Nanobody variants against a Flavobacteriaceae histidine kinase

The target is a histidine kinase from Flavobacteriaceae, or possibly a single domain of it. The site is an almost entirely helical surface that mixes hydrophobic and charged side chains, and the binder is a 120-residue nanobody. All structures and binding outcomes here are computer predictions, with nothing measured at the bench.

Target sequence: MTEQPNLSYIHQLSGGDKNFEEKLLIVLKHELPEEITQYRKNLKKKEFDAASSNIHKIKHKISILGLEKSYKVAEAYEDELREGNDDRAREFEEILRTMLAFIQQT

Starting nanobody: QVQLQESGGGLVQPGGSLRLSCAASGFTFSDHSMYWVRQAPEKGLEWVSTISYSGKYIYYKDSVKGRFTVSRDNAKNTLYLQMNSLKPEDAAQYYCATELFGFGRLGLYRGQGTQVTVSS

Structure prediction before any mutation:
């Protein structure tokens, strides 16, 4: 994983409104860990349709954090899980760890 | 095909109340955090309120906190803004907004807006 999470999209989305940027980040900090927890639970239980739905929400946060390559991985993984294929699970877990580390430090 | 339709604006006196509605279609409303933003004459777009997709996380611009209440009904695909104790500085075109999913779809998607006018 060589790309890095960043706040460029959040800055653009807010149009320079610092209060809005803060609230976007706070919502992200609350929602992302919850979504990841549900994904991990569903994957462990082999509930692949539910896990795919979790990825759908998580990939929006991937895009918010400017992770273009990771977004493409998440898109492919979402579709693969609906077909019962979890081969990308380890690769996706690394993306999740990177995102969690970033939001903890931000 | 994505549509956001605001309604409920109008003319009120200072101290009055209005309830704005935003009807959403063309996307899975319950997956999206929603925002109210507004634009007054000669001003840029201003964030007013945020409500997360579940309704669990709700935030307001400081100047409206305690006077405005955002809510959502995911079964009806509808976002609301109850505005009480309206002030002249609240007069603006009000928009509901969301981010559309997909990398490269930058900025907020918003409807046509509804006008709120506050004058005696």
């Amino acid at each position: 994983m060589t790309e890095q999470p960043n706040l460029s999209y959040i800055h653009q989305l807010s149009g320079g409104d610092k209060n809005f940027e803060e609230k976007l980040l706070i919502v992200l900090k609350h929602e992302l860990p919850e979504e990841i927890t549900q994904y991990r639970k569903n994957l462990k239980k082999k509930e692949f349709d539910a896990a795919s739905s979790n990825i759908h929400k998580i990939k929006h946060k991937i895009s918010i954090l400017g992770l273009e390559k990771s977004y493409k991985v998440a898109e492919a993984y979402e579709d693969e899980l609906r077909e019962g294929n979890d081969d990308r699970a380890r690769e996706f877990e690394e993306i999740l760890r990177t995102m969690l580390a970033f939001i903890q430090q931000t | 095909q994505v549509q956001l339709q605001e309604s409920g604006g109008g003319l009120v006196q200072p101290g009055g109340s209005l309830r704005l509605s935003c009807a959403a279609s063309g996307f899975t409303f319950s997956d999206h955090s929603m925002y109210w933003v507004r634009q007054a004459p000669e001003k840029g777009l201003e964030w007013v309120s945020t409500i997360s997709y579940s309704g669990k996380y709700i935030y307001y611009k400081d100047s409206v906190k305690g006077r405005f209440t955002v809510s959502r009904d995911n079964a009806k695909n509808t976002l609301y803004l109850q505005m009480n104790s309206l002030k002249p500085e609240d007069a603006a075109q009000y928009y509901c907004a969301t981010e559309l999913f997909g990398f490269g779809r930058l900025g907020l998607y918003r409807g046509q807006g509804t006008q709120v006018t506050v004058s005696s």

Numbering runs sequentially along each chain and follows no antibody scheme. At the start, the binder's CDR1 reaches target F20, L24 and K57, CDR2 lies mostly along target K23 to E35, and CDR3 spans the regions around target L13 and S63. Binder W47, in the framework, rests against target N19, F20 and K23. Each trial is built on and compared with the working design, meaning the best variant so far.

Trial 1 introduces Y53F and F103L, a large setback for predicted binding. Binder Y53 normally lies against target E31 and K57 and hydrogen bonds to E35, while binder F103 covers target S63, G66, L67, E68 and Y71. The variant gives up a hydroxyl at one position and an aromatic ring at the other. It cannot be placed reliably on the target, so neither loss can be singled out.

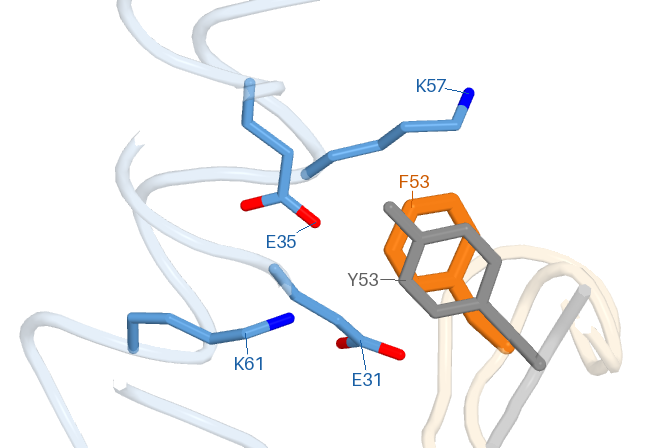
Y53F, with the old side chain in gray, the new one in orange, and target E31, E35, K57 and K61 in blue. Throughout, dashed lines are the polar contacts of just the one model drawn; the text goes by what most predictions agree on, which may be fewer bonds.

Trial 2 pairs Y35W with Y59L, and the computed effect on binding is strongly unfavorable. In the working design, binder Y35 touches target F20 and L24, and binder Y59 lies across target K23, I26 and V27. Tryptophan may be too bulky or leucine too short, but with no dependable model of this complex, both remain guesses.

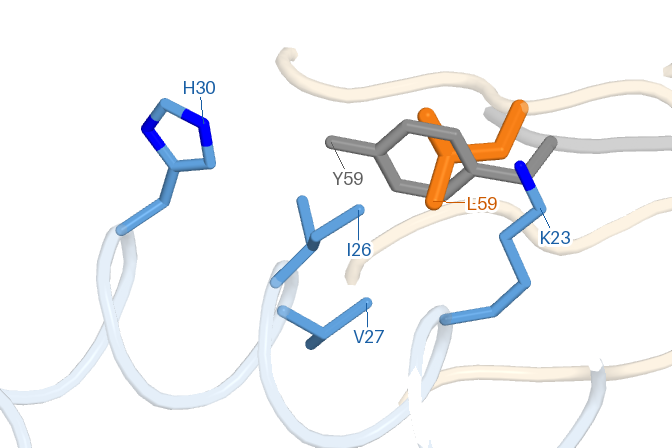
Y59L beside target K23, I26, V27 and H30.

Trial 3 makes H32Y, and modelled binding deteriorates sharply. Binder H32 in CDR1 has no consistent partner, whereas the tyrosine reaches target H60. Meanwhile binder Y35 loses target L24, which suggests that accommodating the larger ring disturbs existing hydrophobic packing.

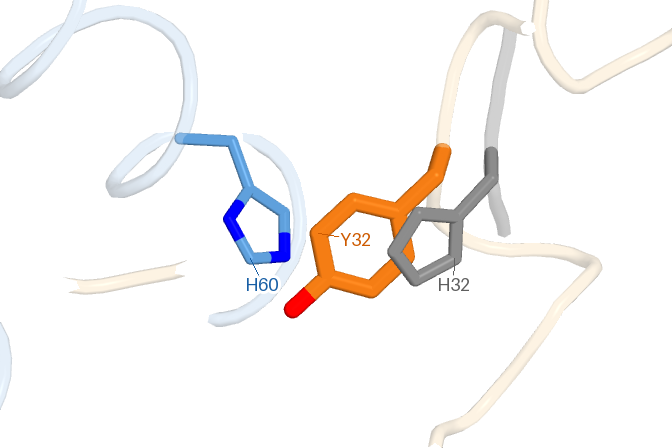
H32Y next to target H60.

In trial 4, the E99I variant's affinity is estimated to be higher than the working design's. The glutamate in CDR3 touches target L13, and isoleucine keeps that contact while adding L24. Burying a carboxylate beside leucines is costly, so a nonpolar side chain plausibly suits this spot better. Elsewhere, binder H32 gains target H60 as binder F101 loses it, binder L106 gains target L13 and S63, and binder F103 leaves target S63 and G66. E99I is carried forward.

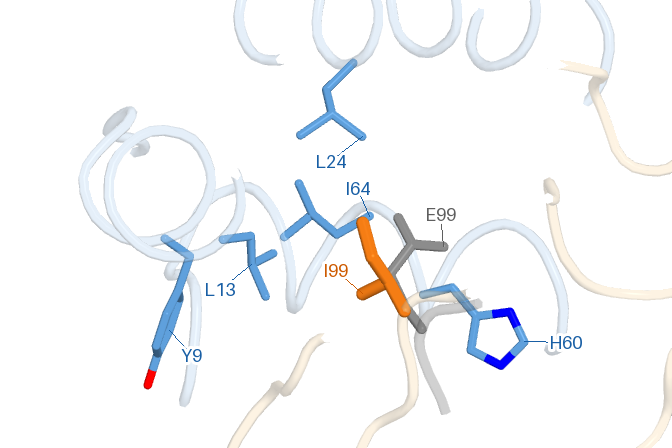
E99I among target Y9, L13, L24, H60 and I64.

Trial 5 is K56R, and with it the binder's hold is expected to loosen greatly. At this CDR2 position, lysine and arginine both form a salt bridge with target E34. The contacts do not explain the drop.

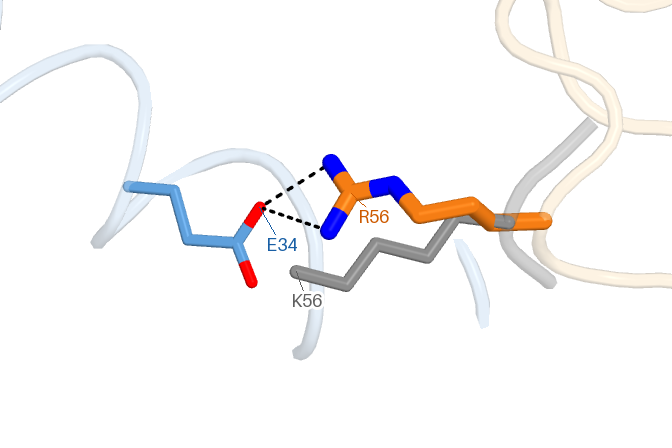
K56R facing target E34.

In trial 6, the variant with S52V and K56R is predicted to bind much worse. Binder S52 in CDR2 only grazes target V27 and E31, while valine settles against V27. However, binder R56 has no stable contact here, and binder Y57 loses target E31. Valine might crowd the loop, but K56R fares badly alone, so the contribution of S52V is unclear.

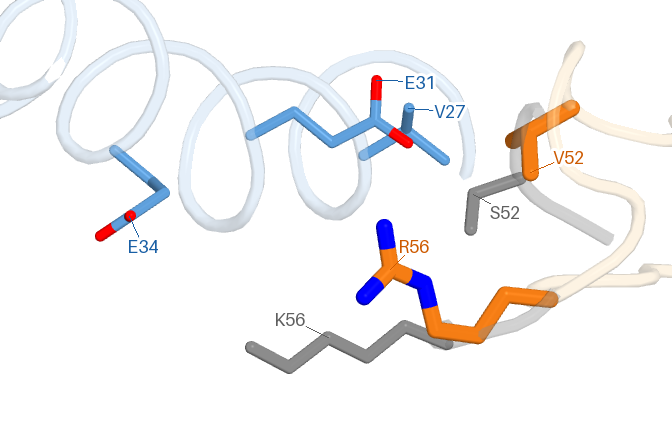
S52V and K56R with target V27, E31 and E34.

Trial 7 introduces I99L, a major setback for computed binding. Leucine keeps target L13 but trades L24 for I64. Binder W47 also loses its backbone hydrogen bond to target D17 and its contact with N19, and binder L108 comes off target F20. Since the two side chains are isomers, the position of the branch appears to matter as well as hydrophobicity.

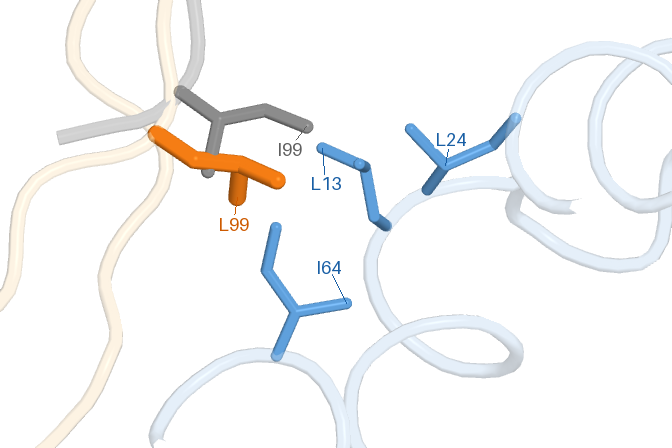
I99L among target L13, L24 and I64.

Trial 8 tests L106N, whose predicted effect is very unfavorable. Binder L106 in CDR3 nestles among target Y9, L13, S63 and I64. Asparagine retains only Y9, and the nanobody shifts on the target. A polar amide is probably a poor match for this largely nonpolar patch, where it would shed water for little return.

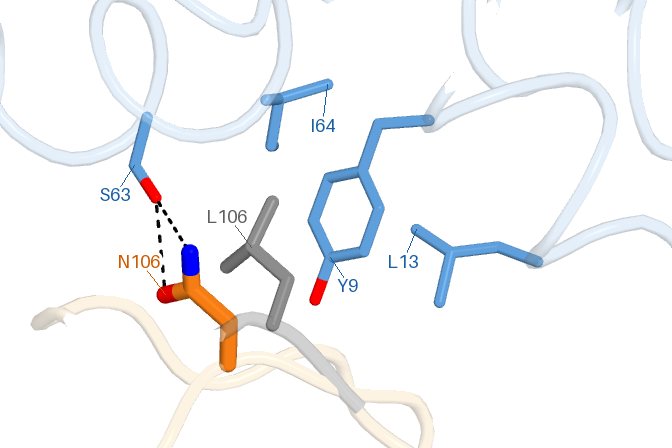
L106N with target Y9, L13, S63 and I64.

With Y59Q in trial 9, modelled binding falls far below that of the working design. The CDR2 tyrosine covers target K23, I26 and V27 and hydrogen bonds to H30. Glutamine touches only K23, bonding to its backbone. The binder moves, its W47 loses target D17 and N19, and its K56 loses the salt bridge to target E34. The new hydrogen bond seems unable to replace a broad ring laid along the helix.

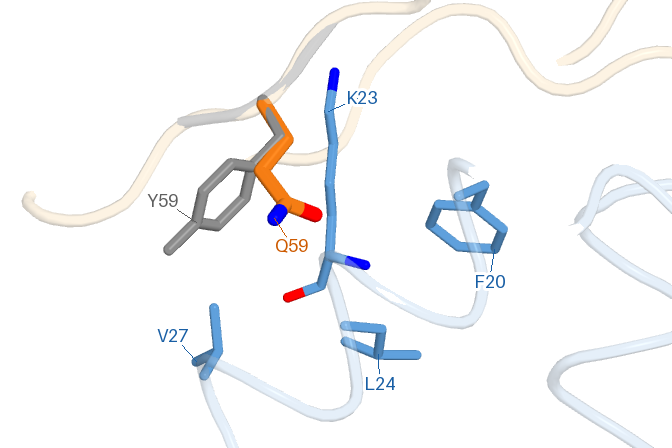
Y59Q near target F20, K23, L24 and V27, with the old binder laid onto the new pose.

Trial 10 returns to H32Y, and affinity is estimated to be higher than the working design's. With I99 present, binder H32 already touches target H60. Tyrosine keeps that contact, and binder I99 gains a backbone hydrogen bond to H60. The only sequence difference from the variant in trial 3 is E99I, which may position the loops so that the larger ring fits. H32Y joins E99I in the working design.

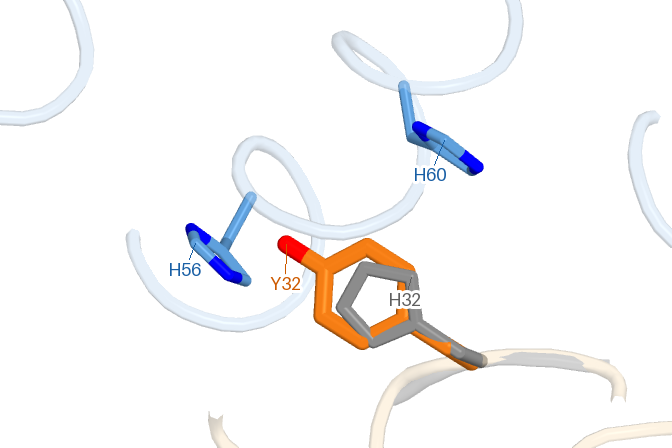
H32Y beside target H56 and H60.

Trial 11 is Y35I, which is expected to loosen the binder's grip considerably. Tyrosine contacts target F20 and L24, whereas isoleucine contacts L13 and F20 in a displaced pose. Binder S33 and I99 pick up new contacts, but binder W47 loses target D17, N19 and K23. The aromatic ring probably helps seat the framework against the target.

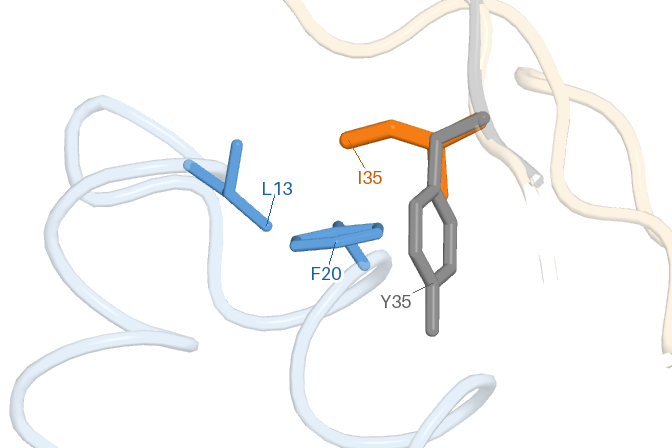
Y35I near target L13 and F20, with the old binder superposed on the new pose.

In trial 12, the variant carrying Y57F and F101D is modelled as binding far worse. Binder F57 still lies against target H30 and E31 but lacks the hydroxyl that bonds to E34. In CDR3, F101 rests on target S63 and Y71, while aspartate touches and hydrogen bonds to H60 and Y71. Binder L106 also loses target L13, S63 and I64. That lost packing may outweigh the new polar bonds, though either substitution could be responsible.

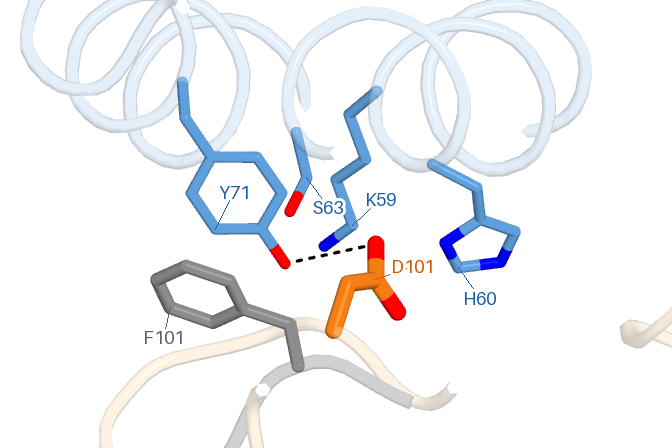
F101D with target K59, H60, S63 and Y71.

Trial 13 introduces S52F and F101Y, together a severe setback for predicted binding. Where serine only brushes the target, binder F52 presses on target L24 and V27. Binder Y101 keeps target Y71 but exchanges S63 for K72. The nanobody repositions and makes some new contacts, but its D31 loses the salt bridge to target K57, its Y35 loses target L24, and its W47 loses the bond to target D17. The added bulk may be levering it out of place.

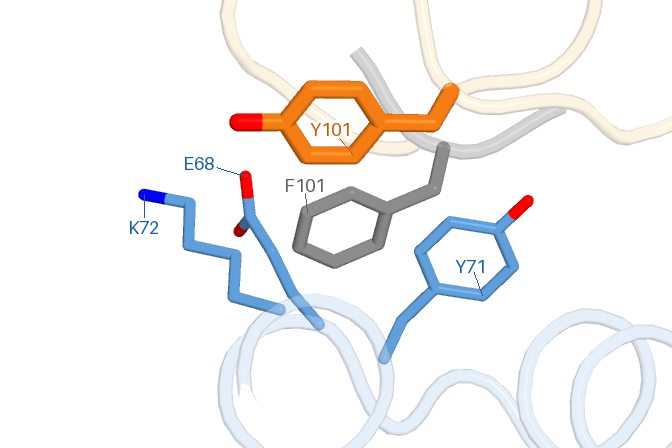
F101Y near target E68, Y71 and K72, with the old binder overlaid on the new pose.

Trial 14 tests Y57D, and the computed effect is unfavorable. Tyrosine leans on target H30 and E31 and bonds to E34. Aspartate touches target V27 and bonds to H30, but puts a negative charge close to E31, and binder K56 loses its salt bridge to target E34. Repulsion from this acidic stretch is a likely cost.

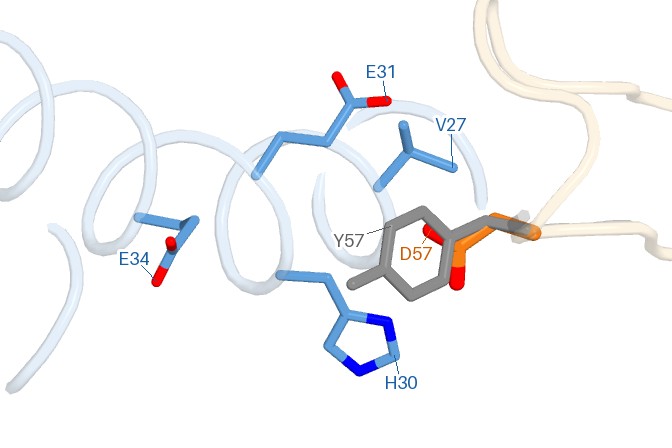
Y57D beside target V27, H30, E31 and E34.

Trial 15 makes Y53F alone, and predicted binding deteriorates steeply. Removing the hydroxyl removes the hydrogen bond to target E35, and a ring that sat against target E31 and K57 now only skims E31, E35 and K61. The pose changes, gaining contacts around target L13 and S14 but losing others, including binder D31's salt bridge to target K57. The hydroxyl appears to anchor CDR2 among these charged residues.

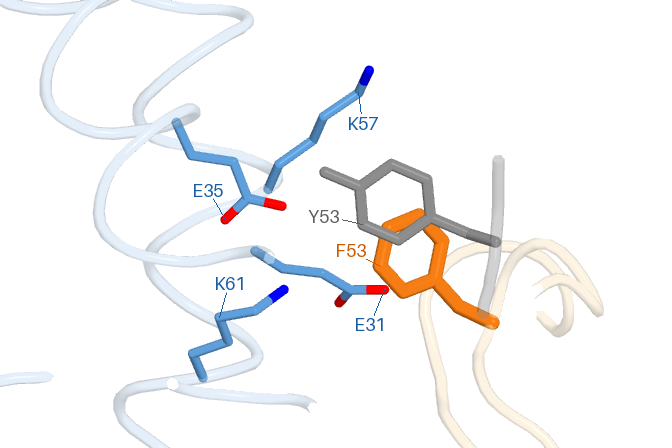
Y53F with target E31, E35, K57 and K61.

In trial 16, the Y57H variant's estimated affinity is far below the working design's. Histidine keeps target H30 but loses the contact with E31 and the bond to E34, presumably because its ring has less reach. Farther away, binder I99 loses its backbone hydrogen bond to target H60.

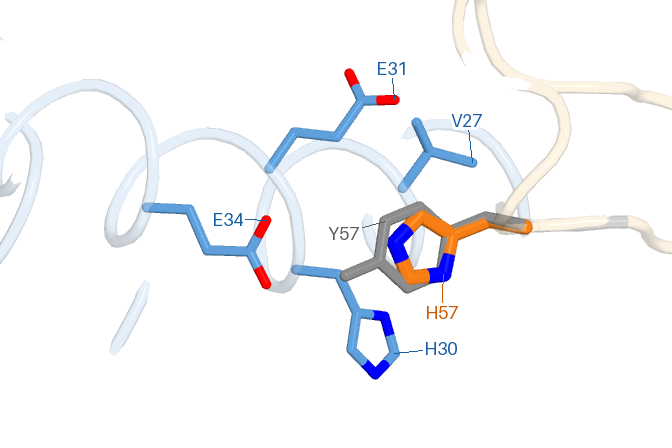
Y57H beside target V27, H30, E31 and E34.

Trial 17 combines K56R with L106R, and the binder's hold is expected to loosen. Binder R56 preserves the salt bridge to target E34. Binder R106 stays on target Y9 and bonds to the backbone of S63, but gives up L13 and I64. Binder F101 gains target H60, and binder G107 gains a backbone bond to target Y9. The lost nonpolar contact may matter, although K56R is also unfavorable by itself in trial 5.

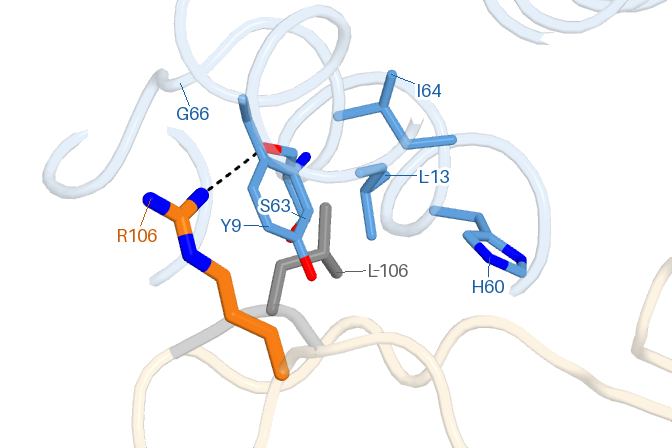
L106R among target Y9, L13, H60, S63, I64 and G66.

In trial 18, the variant with F101R and L106P is predicted to bind better. Binder R101 keeps phenylalanine's contact with target Y71, now hydrogen bonds to S63, and adds a salt bridge to E68. Arginine can lie along an aromatic ring while its charged tip reaches a carboxylate. Binder P106 loses target L13 and S63 but retains Y9 and I64, and may stiffen CDR3. Binder I99 gains target I64, and binder R105 now touches target Y9 and bonds to Q12. Neither substitution is tested alone, so the credit belongs to the pair, and both are carried forward.

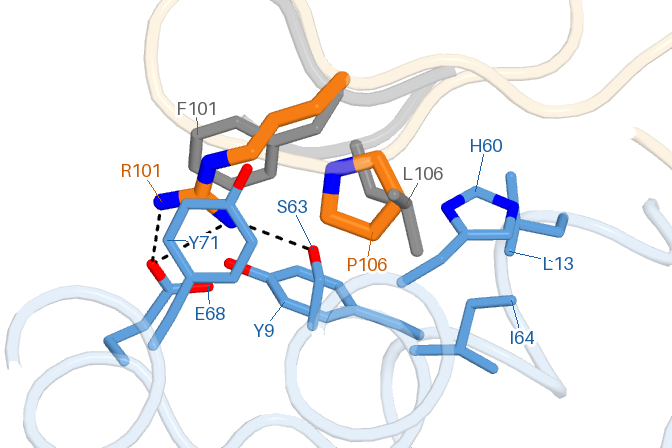
L106P and F101R with target Y9, L13, H60, S63, I64, E68 and Y71.

Trial 19 introduces Y57H into this working design, a setback for modelled binding. Here binder Y57 rests on target H30 and E31 without bonding to E34, and histidine keeps only H30. The penalty is smaller than in trial 16, and suggests that the ring's coverage of E31 is useful even without that hydrogen bond.

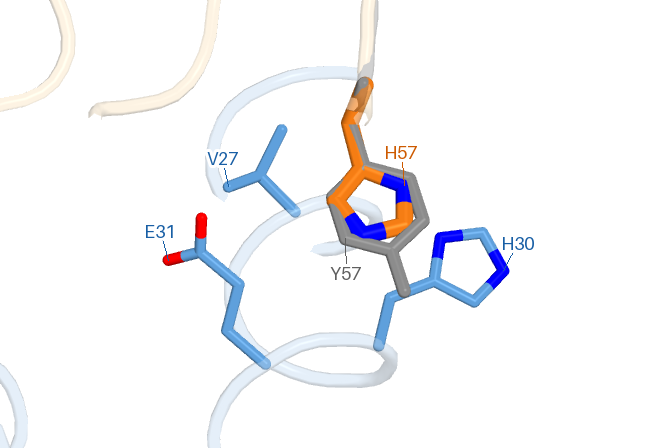
Y57H next to target V27, H30 and E31.

The best design in the series carries H32Y, E99I, F101R and L106P. Its predicted binding is far better than that of the starting nanobody, and its interface is modelled with confidence.

Final nanobody: QVQLQESGGGLVQPGGSLRLSCAASGFTFSDYSMYWVRQAPEKGLEWVSTISYSGKYIYYKDSVKGRFTVSRDNAKNTLYLQMNSLKPEDAAQYYCATILRGFGRPGLYRGQGTQVTVSS

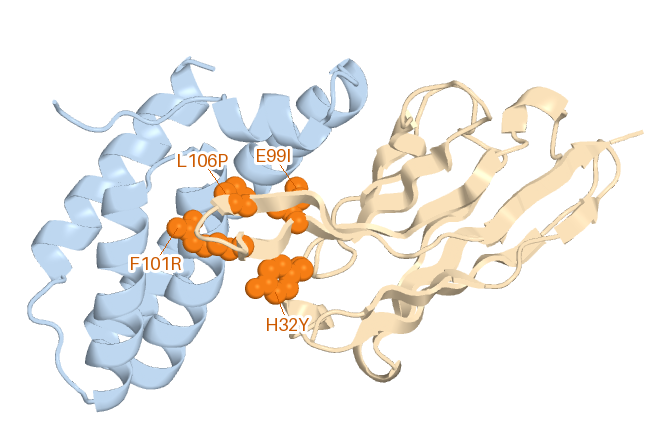
The whole final complex, with the target in pale blue, the binder in pale orange, and side chains that differ from the start as orange spheres.

For this target, the predictions favor well-fitted nonpolar side chains over target Y9, L13, F20, L24 and I64. On the binder, that means isoleucine at 99 in preference to glutamate or leucine, and tyrosine at 35, with W47 and L108 also covering target F20. Proline at 106 is favored together with arginine at 101, which meets target S63, E68 and Y71. Tyrosine at 32, against target H60, helps only once I99 is in place.

In CDR2, the predictions favor tyrosines: binder Y53 for its bond to target E35, binder Y57 over target H30 and E31, and binder Y59 along target K23, I26 and V27. Nearby, binder D31 keeps its salt bridge to target K57. They disfavor removing the hydroxyl at 53, shrinking the side chains at 35, 57 or 59, placing an acid beside target E31, and using asparagine at 106 or arginine at 56. Variants with larger residues at 52 also fare poorly, though that change is never isolated.